Target, a YCII-related domain-containing protein: MFIVQLTYLVPINEVNKYLQAHREFLDYHYKQGLLVASGPMKPPTGGIIIAATNDRAHLESVFKQDPYYLAEIAEYQFIEFTPVKHRNELKELIQKTEGKLC

Starting antibody Fv, numbered sequentially along each chain: VH: EVQLVQSGAEVKKPGESLKISCKGSGYTFTDYWLGWVRQMPGKGLEWMGDISPRSGRTYYSEKFKVQVTISADKSISTAYLQWSSLKASDTAMYYCARLNMRYYDSLDYWGQGTLVTVSS VL: DIVMTQTPLSLSVTPGQPASISCRSSQSLYVEEFGTFLHWYLQKPGQSPQLLIYEVSNRFEGVPDRFSGSGSGTDFTLKISRVEAEDVGVYYCMQSLQITLTFGQGTKVEIK

Predicted starting complex, target first:
């Protein structure tokens, strides 16, 4: 699985101009099953996105289509991890990610 | 601690150029946007614009964008506000202030101000 | 530009009594999932402005707890529970929702 960490390069008021387009981009990838959870940090100096994949190259290519990336207003870090401990509610999601569907 | 130290007061004539400075210390200068705020005598506060010392990106108030230039030299942790041709109406106190995204783009630390007096 | 309107513009307060300052914005300052982009400043006589309250209700470092902020959307209030002599000055609200930051007109607080 991945954590995608965004760091804003501009004031939040400039980020807000792209917020709706960014949310629509995320909605599409939630619908595709790629994304698990996402939100702004507290305080909102950036964002965190959790992705259910082990394909780094694909994930990176997806986020090059993010309105935030295209506008050059955020930097991205892709942090891969193995969820060795998790709540039971996430067990099937993690197994599917590691087992590559059935 | 965090300090913004501005250049000293200026007495100028109409038509003269001027460049005032704001030096940041006690923090990583390139991590924060820095803004300029005007206060005319006996009046309120007006945001003029801001700059990223890291990238050199600037945003200007429409009122000020053709009147002033905002710049920074990150190698000496200093931002600048400059006029090519001062007018008597530019007589005011000018503050620099640090924009902090952790505090929702508020201006958390302010310089001591630079008084600019323009008279014939 | 977002217009910020403060009331009253001037306030005389007996020492130890409460004070309340209202700020109204021409549009909502709320952004879902981010917060509300409203802040309060104090400019004491002969001094630079200083941040008091950020994001409606959060006190900045070193600000006494007699200062409190509240409100939502377009209507906000700064309260001083017991005014002291050092609280004299001009209070400004400011919005940071847009690139063009705008301040209220200021409220001058004096001791009578």

All structures and binding effects here are computed predictions that only experiments could confirm.

## Design 1

Problem: Heavy-chain Asp105 touches target Pro11 and hydrogen-bonds to Ile12 and Asn13. Light-chain Glu33 forms a salt bridge with target Arg23, while light-chain Leu97 makes little contact. Do heavy-chain Asp105Ser and light-chain Glu33Tyr and Leu97Lys improve predicted affinity over the start?

Solution: No, predicted affinity is poorer, so the start remains the working design. Light-chain Lys97 gains a backbone hydrogen bond to target Asn16, but the salt bridge disappears and heavy-chain Ser105 no longer bonds to the target backbone. Those losses probably outweigh the gain.

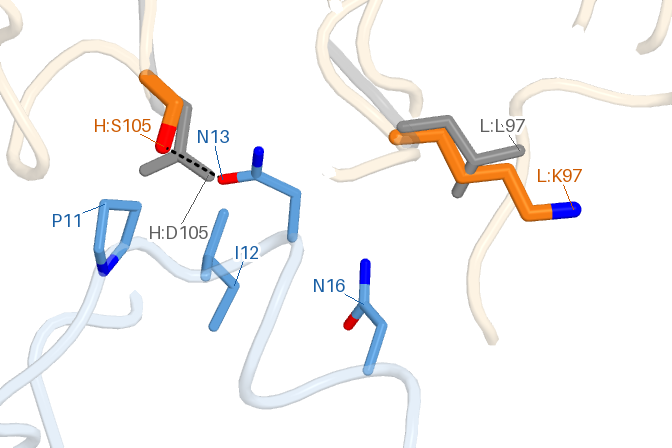
Heavy-chain Asp105Ser and light-chain Leu97Lys, with old side chains gray, new ones orange, and target Pro11, Ile12, Asn13 and Asn16 blue. Only one of the repeated predictions is pictured each time, with dashes for its possible hydrogen bonds; the text counts only contacts that most of the models share.

## Design 2

Problem: Heavy-chain Trp33 and Arg57 both touch target Val10 and hydrogen-bond to the target backbone, at Leu9 and Glu72 respectively. Light-chain Ile99 meets target Glu14 and Lys17. Are heavy-chain Trp33Val and Arg57Leu with light-chain Ile99Leu likely to make the binder stickier?

Solution: No, it is predicted to be far less sticky. No reliable bound structure emerges, perhaps because valine and leucine side chains cannot supply those hydrogen bonds.

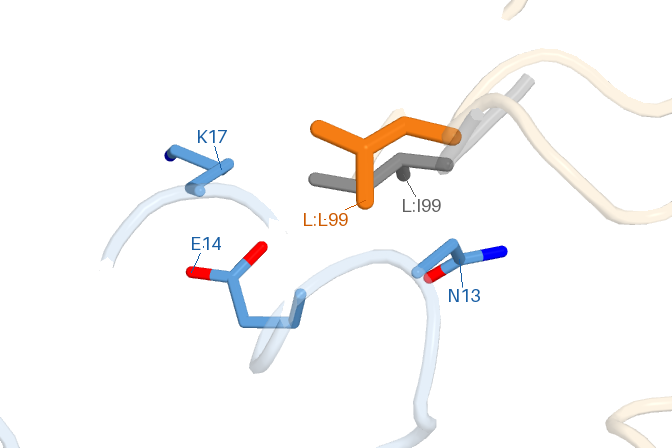
Light-chain Ile99Leu with target Asn13, Glu14 and Lys17.

## Design 3

Problem: Heavy-chain Trp33 covers target Val10 and Pro11, and heavy-chain Arg102 rests on target Pro43. In your opinion, do Trp33Leu and Arg102Asn push affinity up or down?

Solution: Down, by prediction. Heavy-chain Leu33 keeps only target Pro11, losing the Leu9 hydrogen bond, and the new asparagine merely grazes the target. Heavy-chain Arg57 also loses its hydrogen bond. The smaller side chains probably leave this surface poorly covered.

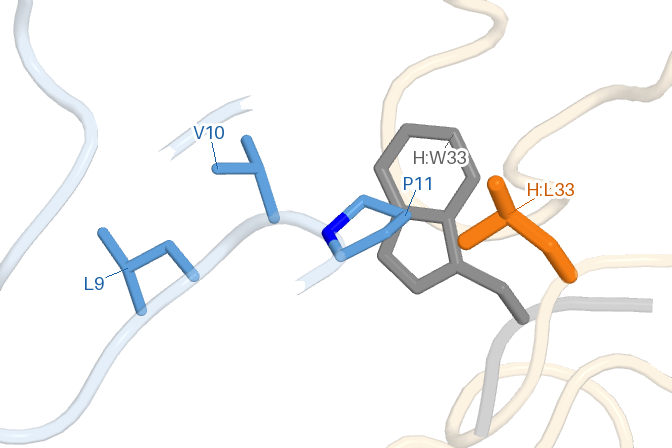
Heavy-chain Trp33Leu with target Leu9, Val10 and Pro11.

## Design 4

Problem: Heavy-chain Met101 lies against target Pro11 and Ile12, and heavy-chain Arg102 against target Pro43. Do Met101Phe and Arg102Leu hurt binding?

Solution: Yes, they hurt predicted binding. The phenylalanine leaves target Ile12 and spreads over Leu9, Val10, Pro11 and Thr45, while the leucine touches target Pro43 and Thr45. Losing Ile12 may matter, but these broader contacts do not clearly explain the decline.

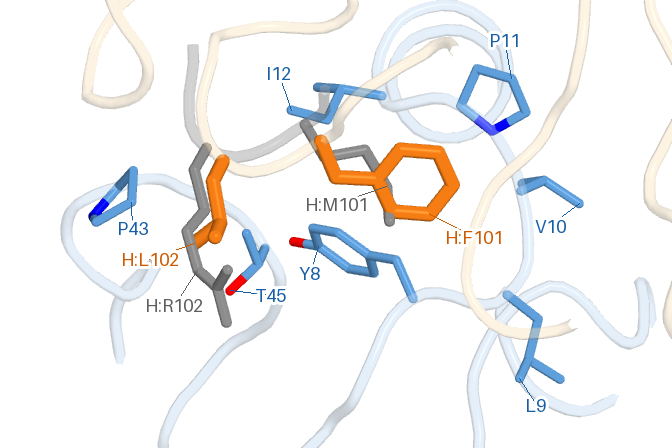
Heavy-chain Met101Phe and Arg102Leu with target Tyr8 through Ile12, Pro43 and Thr45.

## Design 5

Problem: Heavy-chain Trp33 engages target Leu9 through Pro11, and light-chain Val31 touches target Asn16. Do heavy-chain Trp33Arg and light-chain Val31Phe give better affinity than the working design has?

Solution: No, computed affinity is far poorer. The phenylalanine reaches target Ile12, Asn16 and Leu19, but the arginine retains only target Pro11, which heavy-chain Leu99 and Asp105 no longer touch. A flexible, charged side chain seems a poor replacement for tryptophan's flat ring.

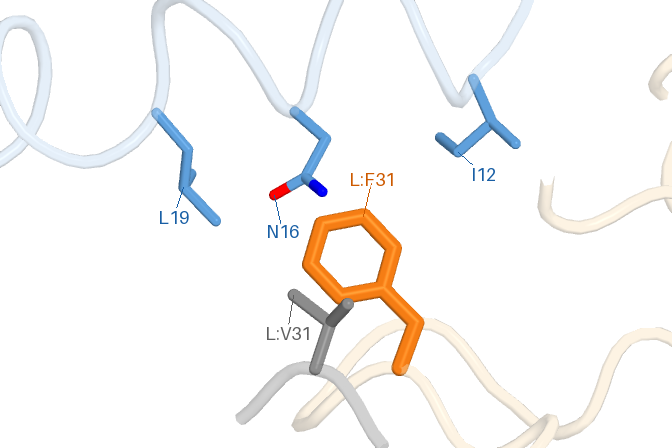
Light-chain Val31Phe with target Ile12, Asn16 and Leu19.

## Design 6

Problem: Heavy-chain Trp33 and Asp105 hydrogen-bond to the target backbone, and heavy-chain Tyr59 leans on target Glu14. Are Trp33Pro, Tyr59Asn and Asp105Pro likely to make the binder stickier?

Solution: No, it is expected to be much less sticky, and its placement becomes uncertain. Proline cannot reproduce those side-chain hydrogen bonds and may distort both binding loops.

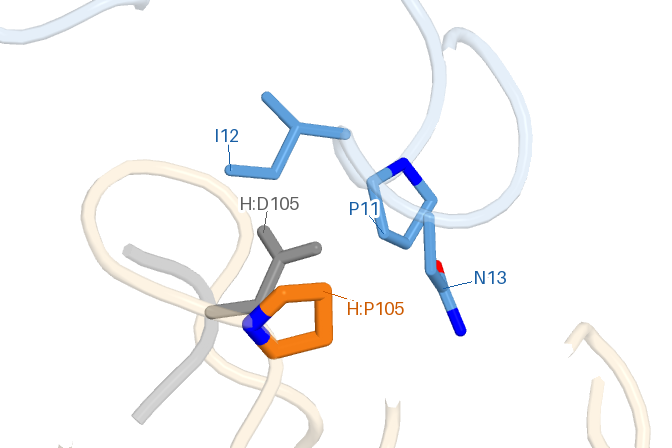
Heavy-chain Asp105Pro with target Pro11, Ile12 and Asn13.

## Design 7

Problem: Heavy-chain Arg54 has no consistent target partner, while heavy-chain Met101 and Asp105 both touch target Pro11 and Ile12. Would you expect Arg54Trp, Met101Leu and Asp105Trp to move affinity up or down?

Solution: Predicted affinity goes sharply down, with no dependable complex to inspect. One possibility is that bulky tryptophan cannot fit where the small aspartate meets the target backbone.

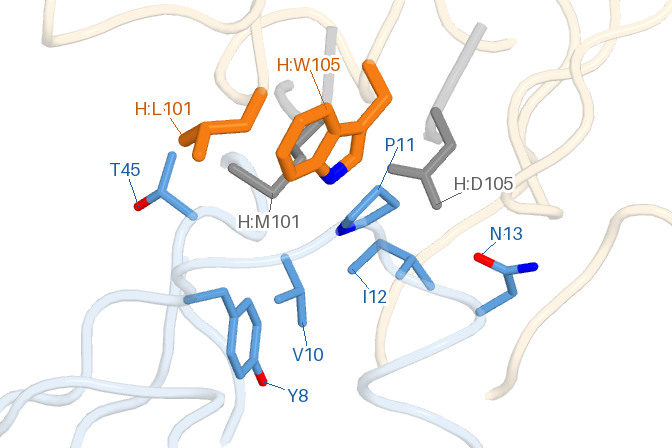
Heavy-chain Asp105Trp and Met101Leu with target Tyr8, Val10 through Asn13, and Thr45.

## Design 8

Problem: Heavy-chain Met101 touches target Pro11 and Ile12. Light-chain Glu32 and Glu33 hold target Arg23 through a backbone hydrogen bond and a salt bridge, respectively. Do heavy-chain Met101Tyr and light-chain Glu32Tyr and Glu33Tyr hurt binding?

Solution: Yes, modelled binding suffers. Heavy-chain Tyr101 shifts to target Tyr8, Val10 and Thr45. Light-chain Tyr32 keeps the backbone bond, but the salt bridge is gone. Removing negative charge beside target Arg23 plausibly contributes.

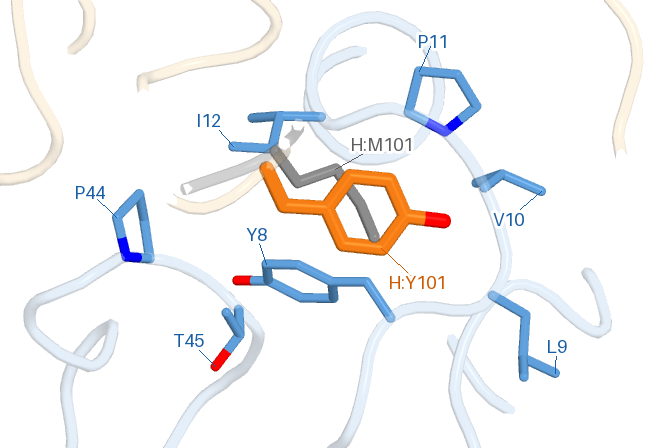
Heavy-chain Met101Tyr with target Tyr8 through Ile12, Pro44 and Thr45.

## Design 9

Problem: Heavy-chain Arg57 contacts target Val10 and Glu72, and light-chain Ile99 contacts target Glu14 and Lys17. Do Arg57Asn and Ile99Tyr give better affinity?

Solution: No, predicted affinity is about equal, and the working design stays. The asparagine makes no lasting contact, the tyrosine lies against target Asn13 and Glu14, and some hydrogen bonding to Asn13 is lost. Either the lost contacts matter little or the tyrosine compensates.

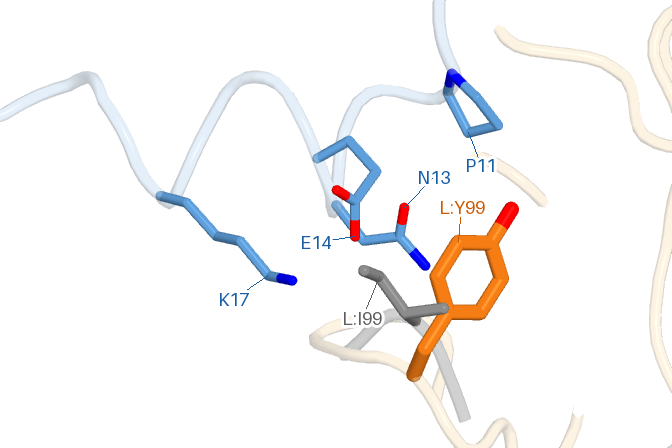
Light-chain Ile99Tyr with target Pro11, Asn13, Glu14 and Lys17.

## Design 10

Problem: Heavy-chain Asp105 bonds to target Ile12 and Asn13. Light-chain Phe34 nestles among target Tyr8, Ile12, Leu19, Pro40 and Pro44. Are Asp105Ser and Phe34Gly likely to make the binder stickier?

Solution: No, the prediction is a far less sticky binder with no well-defined placement. Glycine has no side chain to fill that hydrophobic patch, which probably compounds the loss of the aspartate.

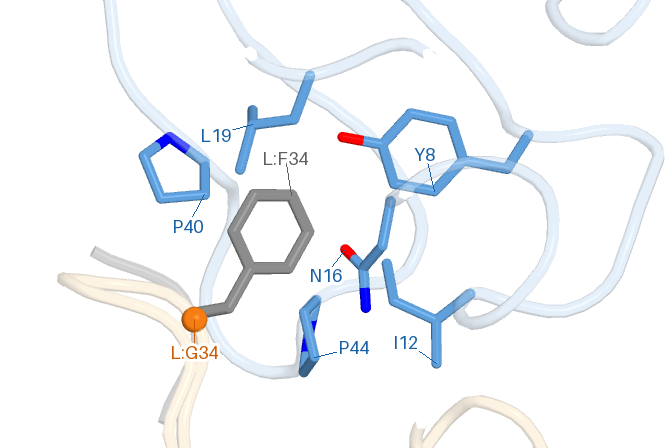
Light-chain Phe34Gly with target Tyr8, Ile12, Leu19, Pro40 and Pro44.

## Design 11

Problem: Heavy-chain Met101 touches target Pro11 and Ile12, and light-chain Phe34 occupies the hydrophobic patch around target Ile12 and Leu19. In your view, do Met101Ile and Phe34Trp push affinity up or down?

Solution: Up, by prediction, and both substitutions join the working design. The isoleucine keeps methionine's partners and adds target Thr45. The tryptophan gives up target Pro40 but reaches Val15 and Asn16. Fuller hydrophobic packing probably helps, although light-chain Glu32 loses its backbone bond and neither substitution can be credited alone.

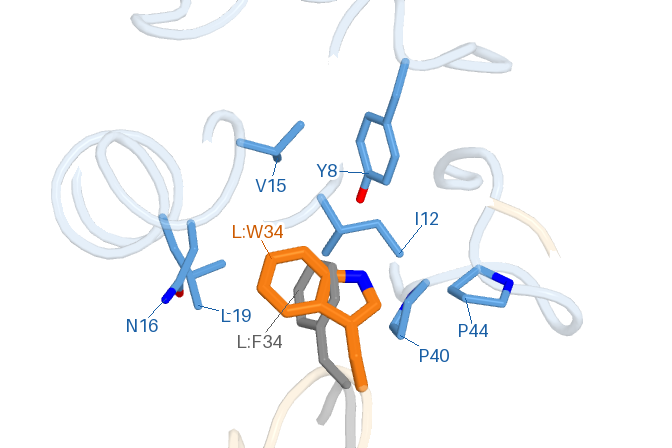
Light-chain Phe34Trp with target Tyr8, Ile12, Val15, Asn16 and Leu19.

## Design 12

Problem: Heavy-chain Asp105 bonds to the backbone of target Ile12 and Asn13. Light-chain Glu33 pairs with target Arg23 and touches Leu19 and Pro40. Do Asp105Asn and Glu33Tyr hurt binding?

Solution: Yes, predicted binding suffers greatly, and no trustworthy complex results. Both substitutions remove negative charge. Asparagine resembles aspartate in shape but replaces an acceptor oxygen with a donor group, which may suit the target's backbone NH groups poorly.

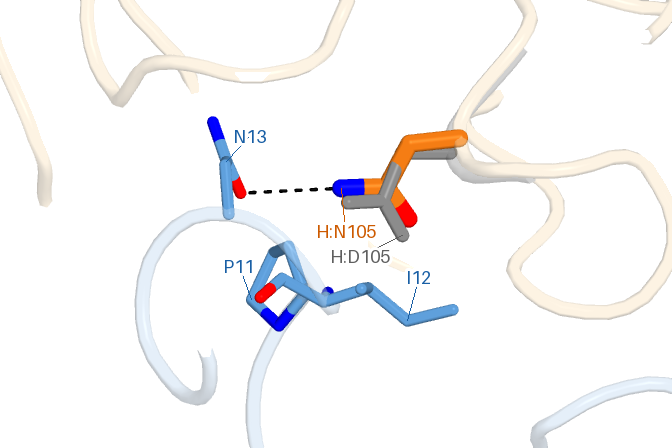
Heavy-chain Asp105Asn with target Pro11, Ile12 and Asn13.

## Design 13

Problem: Heavy-chain Arg102 touches target Pro43, and light-chain Glu33 pairs with target Arg23. Do Arg102Met and Glu33Trp improve on the working design's affinity?

Solution: No, computed affinity is poorer. The methionine keeps the contact with target Pro43, and the tryptophan lies against target Arg23 and Pro40. That packing apparently cannot replace the salt bridge.

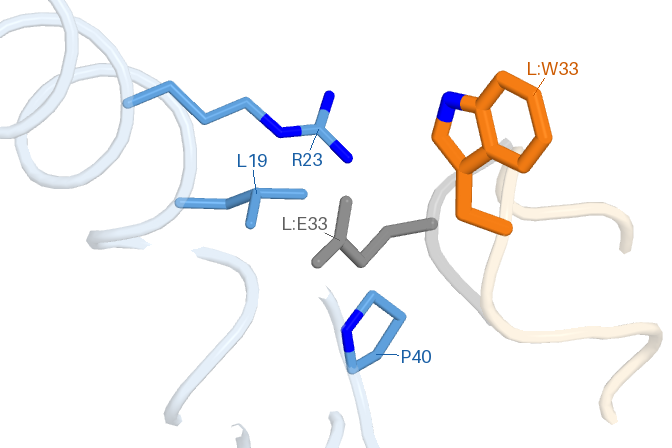
Light-chain Glu33Trp with target Leu19, Arg23 and Pro40.

## Design 14

Problem: Heavy-chain Arg102 rests on target Pro43, and light-chain Ile99 now meets target Asn13 and Glu14. Are Arg102Ala and Ile99Lys likely to make the binder stickier?

Solution: Yes, it is predicted to be stickier, and both substitutions are carried forward. The alanine still touches target Pro43, and heavy-chain Arg54 gains a salt bridge with target Glu75. That indirect gain may help. The lysine's own surroundings do not explain the result, since it sits near the like-charged target Lys17.

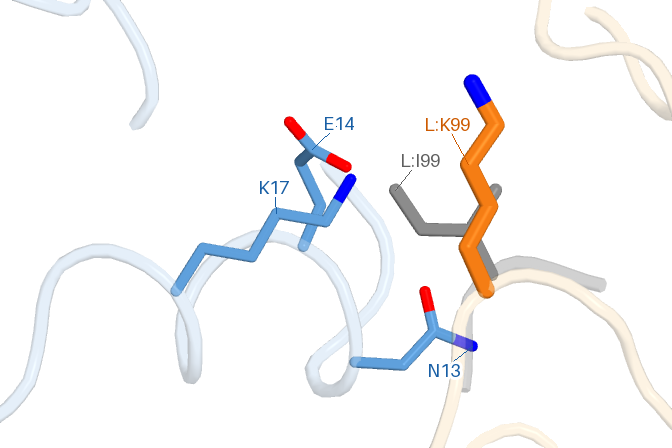
Light-chain Ile99Lys with target Asn13, Glu14 and Lys17.

## Design 15

Problem: Heavy-chain Tyr104 lies against target Pro44, while light-chain Leu97 only brushes target Asn13 and Asn16. Which way do you think Tyr104Arg and Leu97Val move affinity?

Solution: Modelled affinity goes far down. The arginine still touches target Pro44 and the valine remains peripheral. However, light-chain Glu33 loses target Pro40, while light-chain Trp34 loses target Leu19 and switches its hydrogen bond from Tyr8 to Asn16. The heavy-chain tyrosine may help position this light-chain loop.

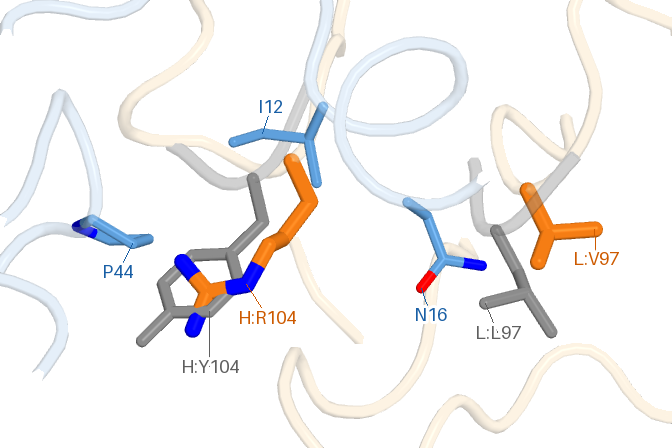
Heavy-chain Tyr104Arg and light-chain Leu97Val with target Ile12, Asn16 and Pro44.

## Design 16

Problem: Heavy-chain Arg54 pairs with target Glu75, and the backbone of light-chain Gln98 hydrogen-bonds to target Asn13. Do Arg54Val and Gln98Asn hurt binding?

Solution: Yes, they weaken predicted binding. The valine cannot form the salt bridge, and neither light-chain Asn98 nor Ser96 keeps a backbone bond to target Asn13. Either loss could be responsible.

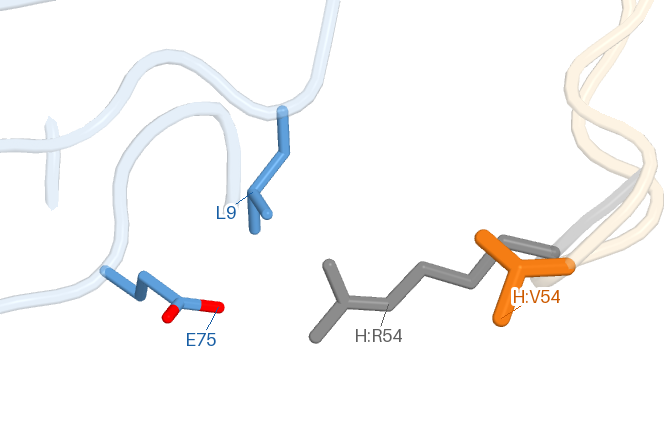
Heavy-chain Arg54Val with target Leu9 and Glu75.

## Design 17

Problem: Light-chain Val31, Glu32 and Leu97 now only skim the target, near its Asn16, Arg23 and Asn13 respectively. Do Val31Asn, Glu32Asp and Leu97Ile give better affinity than the working design has?

Solution: Yes, predicted affinity is better, and all three are kept. Light-chain Asn31 hydrogen-bonds to target Asn16, light-chain Asp32 forms a salt bridge with target Arg23, and the isoleucine stays peripheral. The new polar pairings are the likeliest explanation.

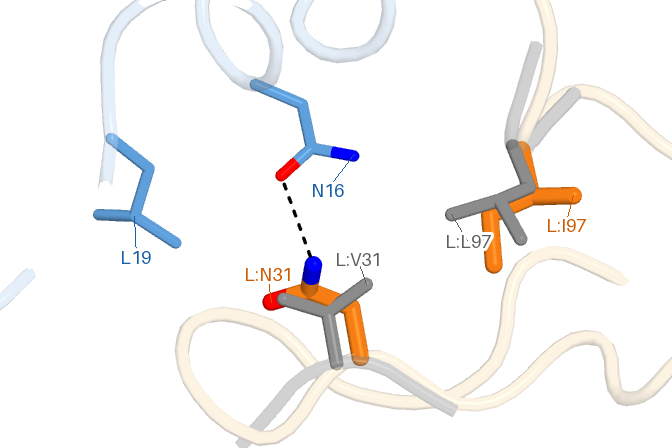
Light-chain Val31Asn and Leu97Ile with target Asn16 and Leu19.

## What the predictions favor

The best design overall is predicted to bind far better than the start. It carries heavy-chain Met101Ile and Arg102Ala, with light-chain Val31Asn, Glu32Asp, Phe34Trp, Leu97Ile and Ile99Lys.

Final sequence: VH: EVQLVQSGAEVKKPGESLKISCKGSGYTFTDYWLGWVRQMPGKGLEWMGDISPRSGRTYYSEKFKVQVTISADKSISTAYLQWSSLKASDTAMYYCARLNIAYYDSLDYWGQGTLVTVSS VL: DIVMTQTPLSLSVTPGQPASISCRSSQSLYNDEWGTFLHWYLQKPGQSPQLLIYEVSNRFEGVPDRFSGSGSGTDFTLKISRVEAEDVGVYYCMQSIQKTLTFGQGTKVEIK

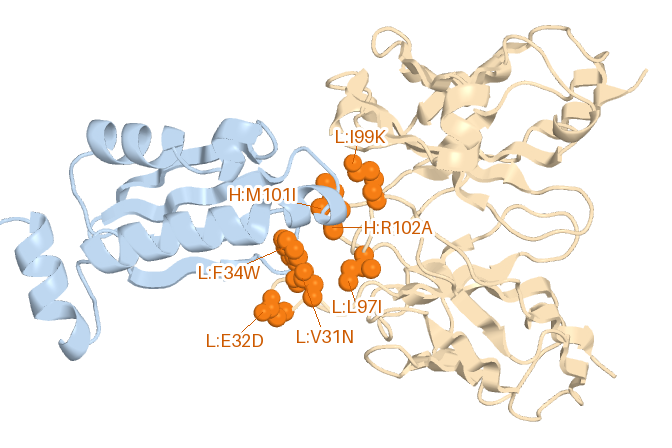
The final complex, with the target pale blue, the binder pale orange and the substituted side chains as orange spheres.

Because substitutions always come in groups, individual preferences are inferences. On the heavy chain, the predictions favor Trp33 and Asp105, which grip the target from Leu9 to Asn13 through packing and hydrogen bonds to its backbone. Support comes from aliphatic Ile101 beside target Ile12, small Ala102 at target Pro43, aromatic Tyr104 at target Pro44 and positive Arg54 opposite target Glu75.

On the light chain, they favor a large aromatic at position 34 for the hydrophobic patch, acids at 32 and 33 for target Arg23, and a small polar side chain at 31 for target Asn16. The light-chain backbone at 96 and 98 should stay within hydrogen-bonding reach of target Asn13.

The predictions argue against replacing heavy-chain Trp33, Tyr104 or Asp105, putting aromatics at heavy-chain 101 or light-chain 33, and removing the ring at light-chain 34.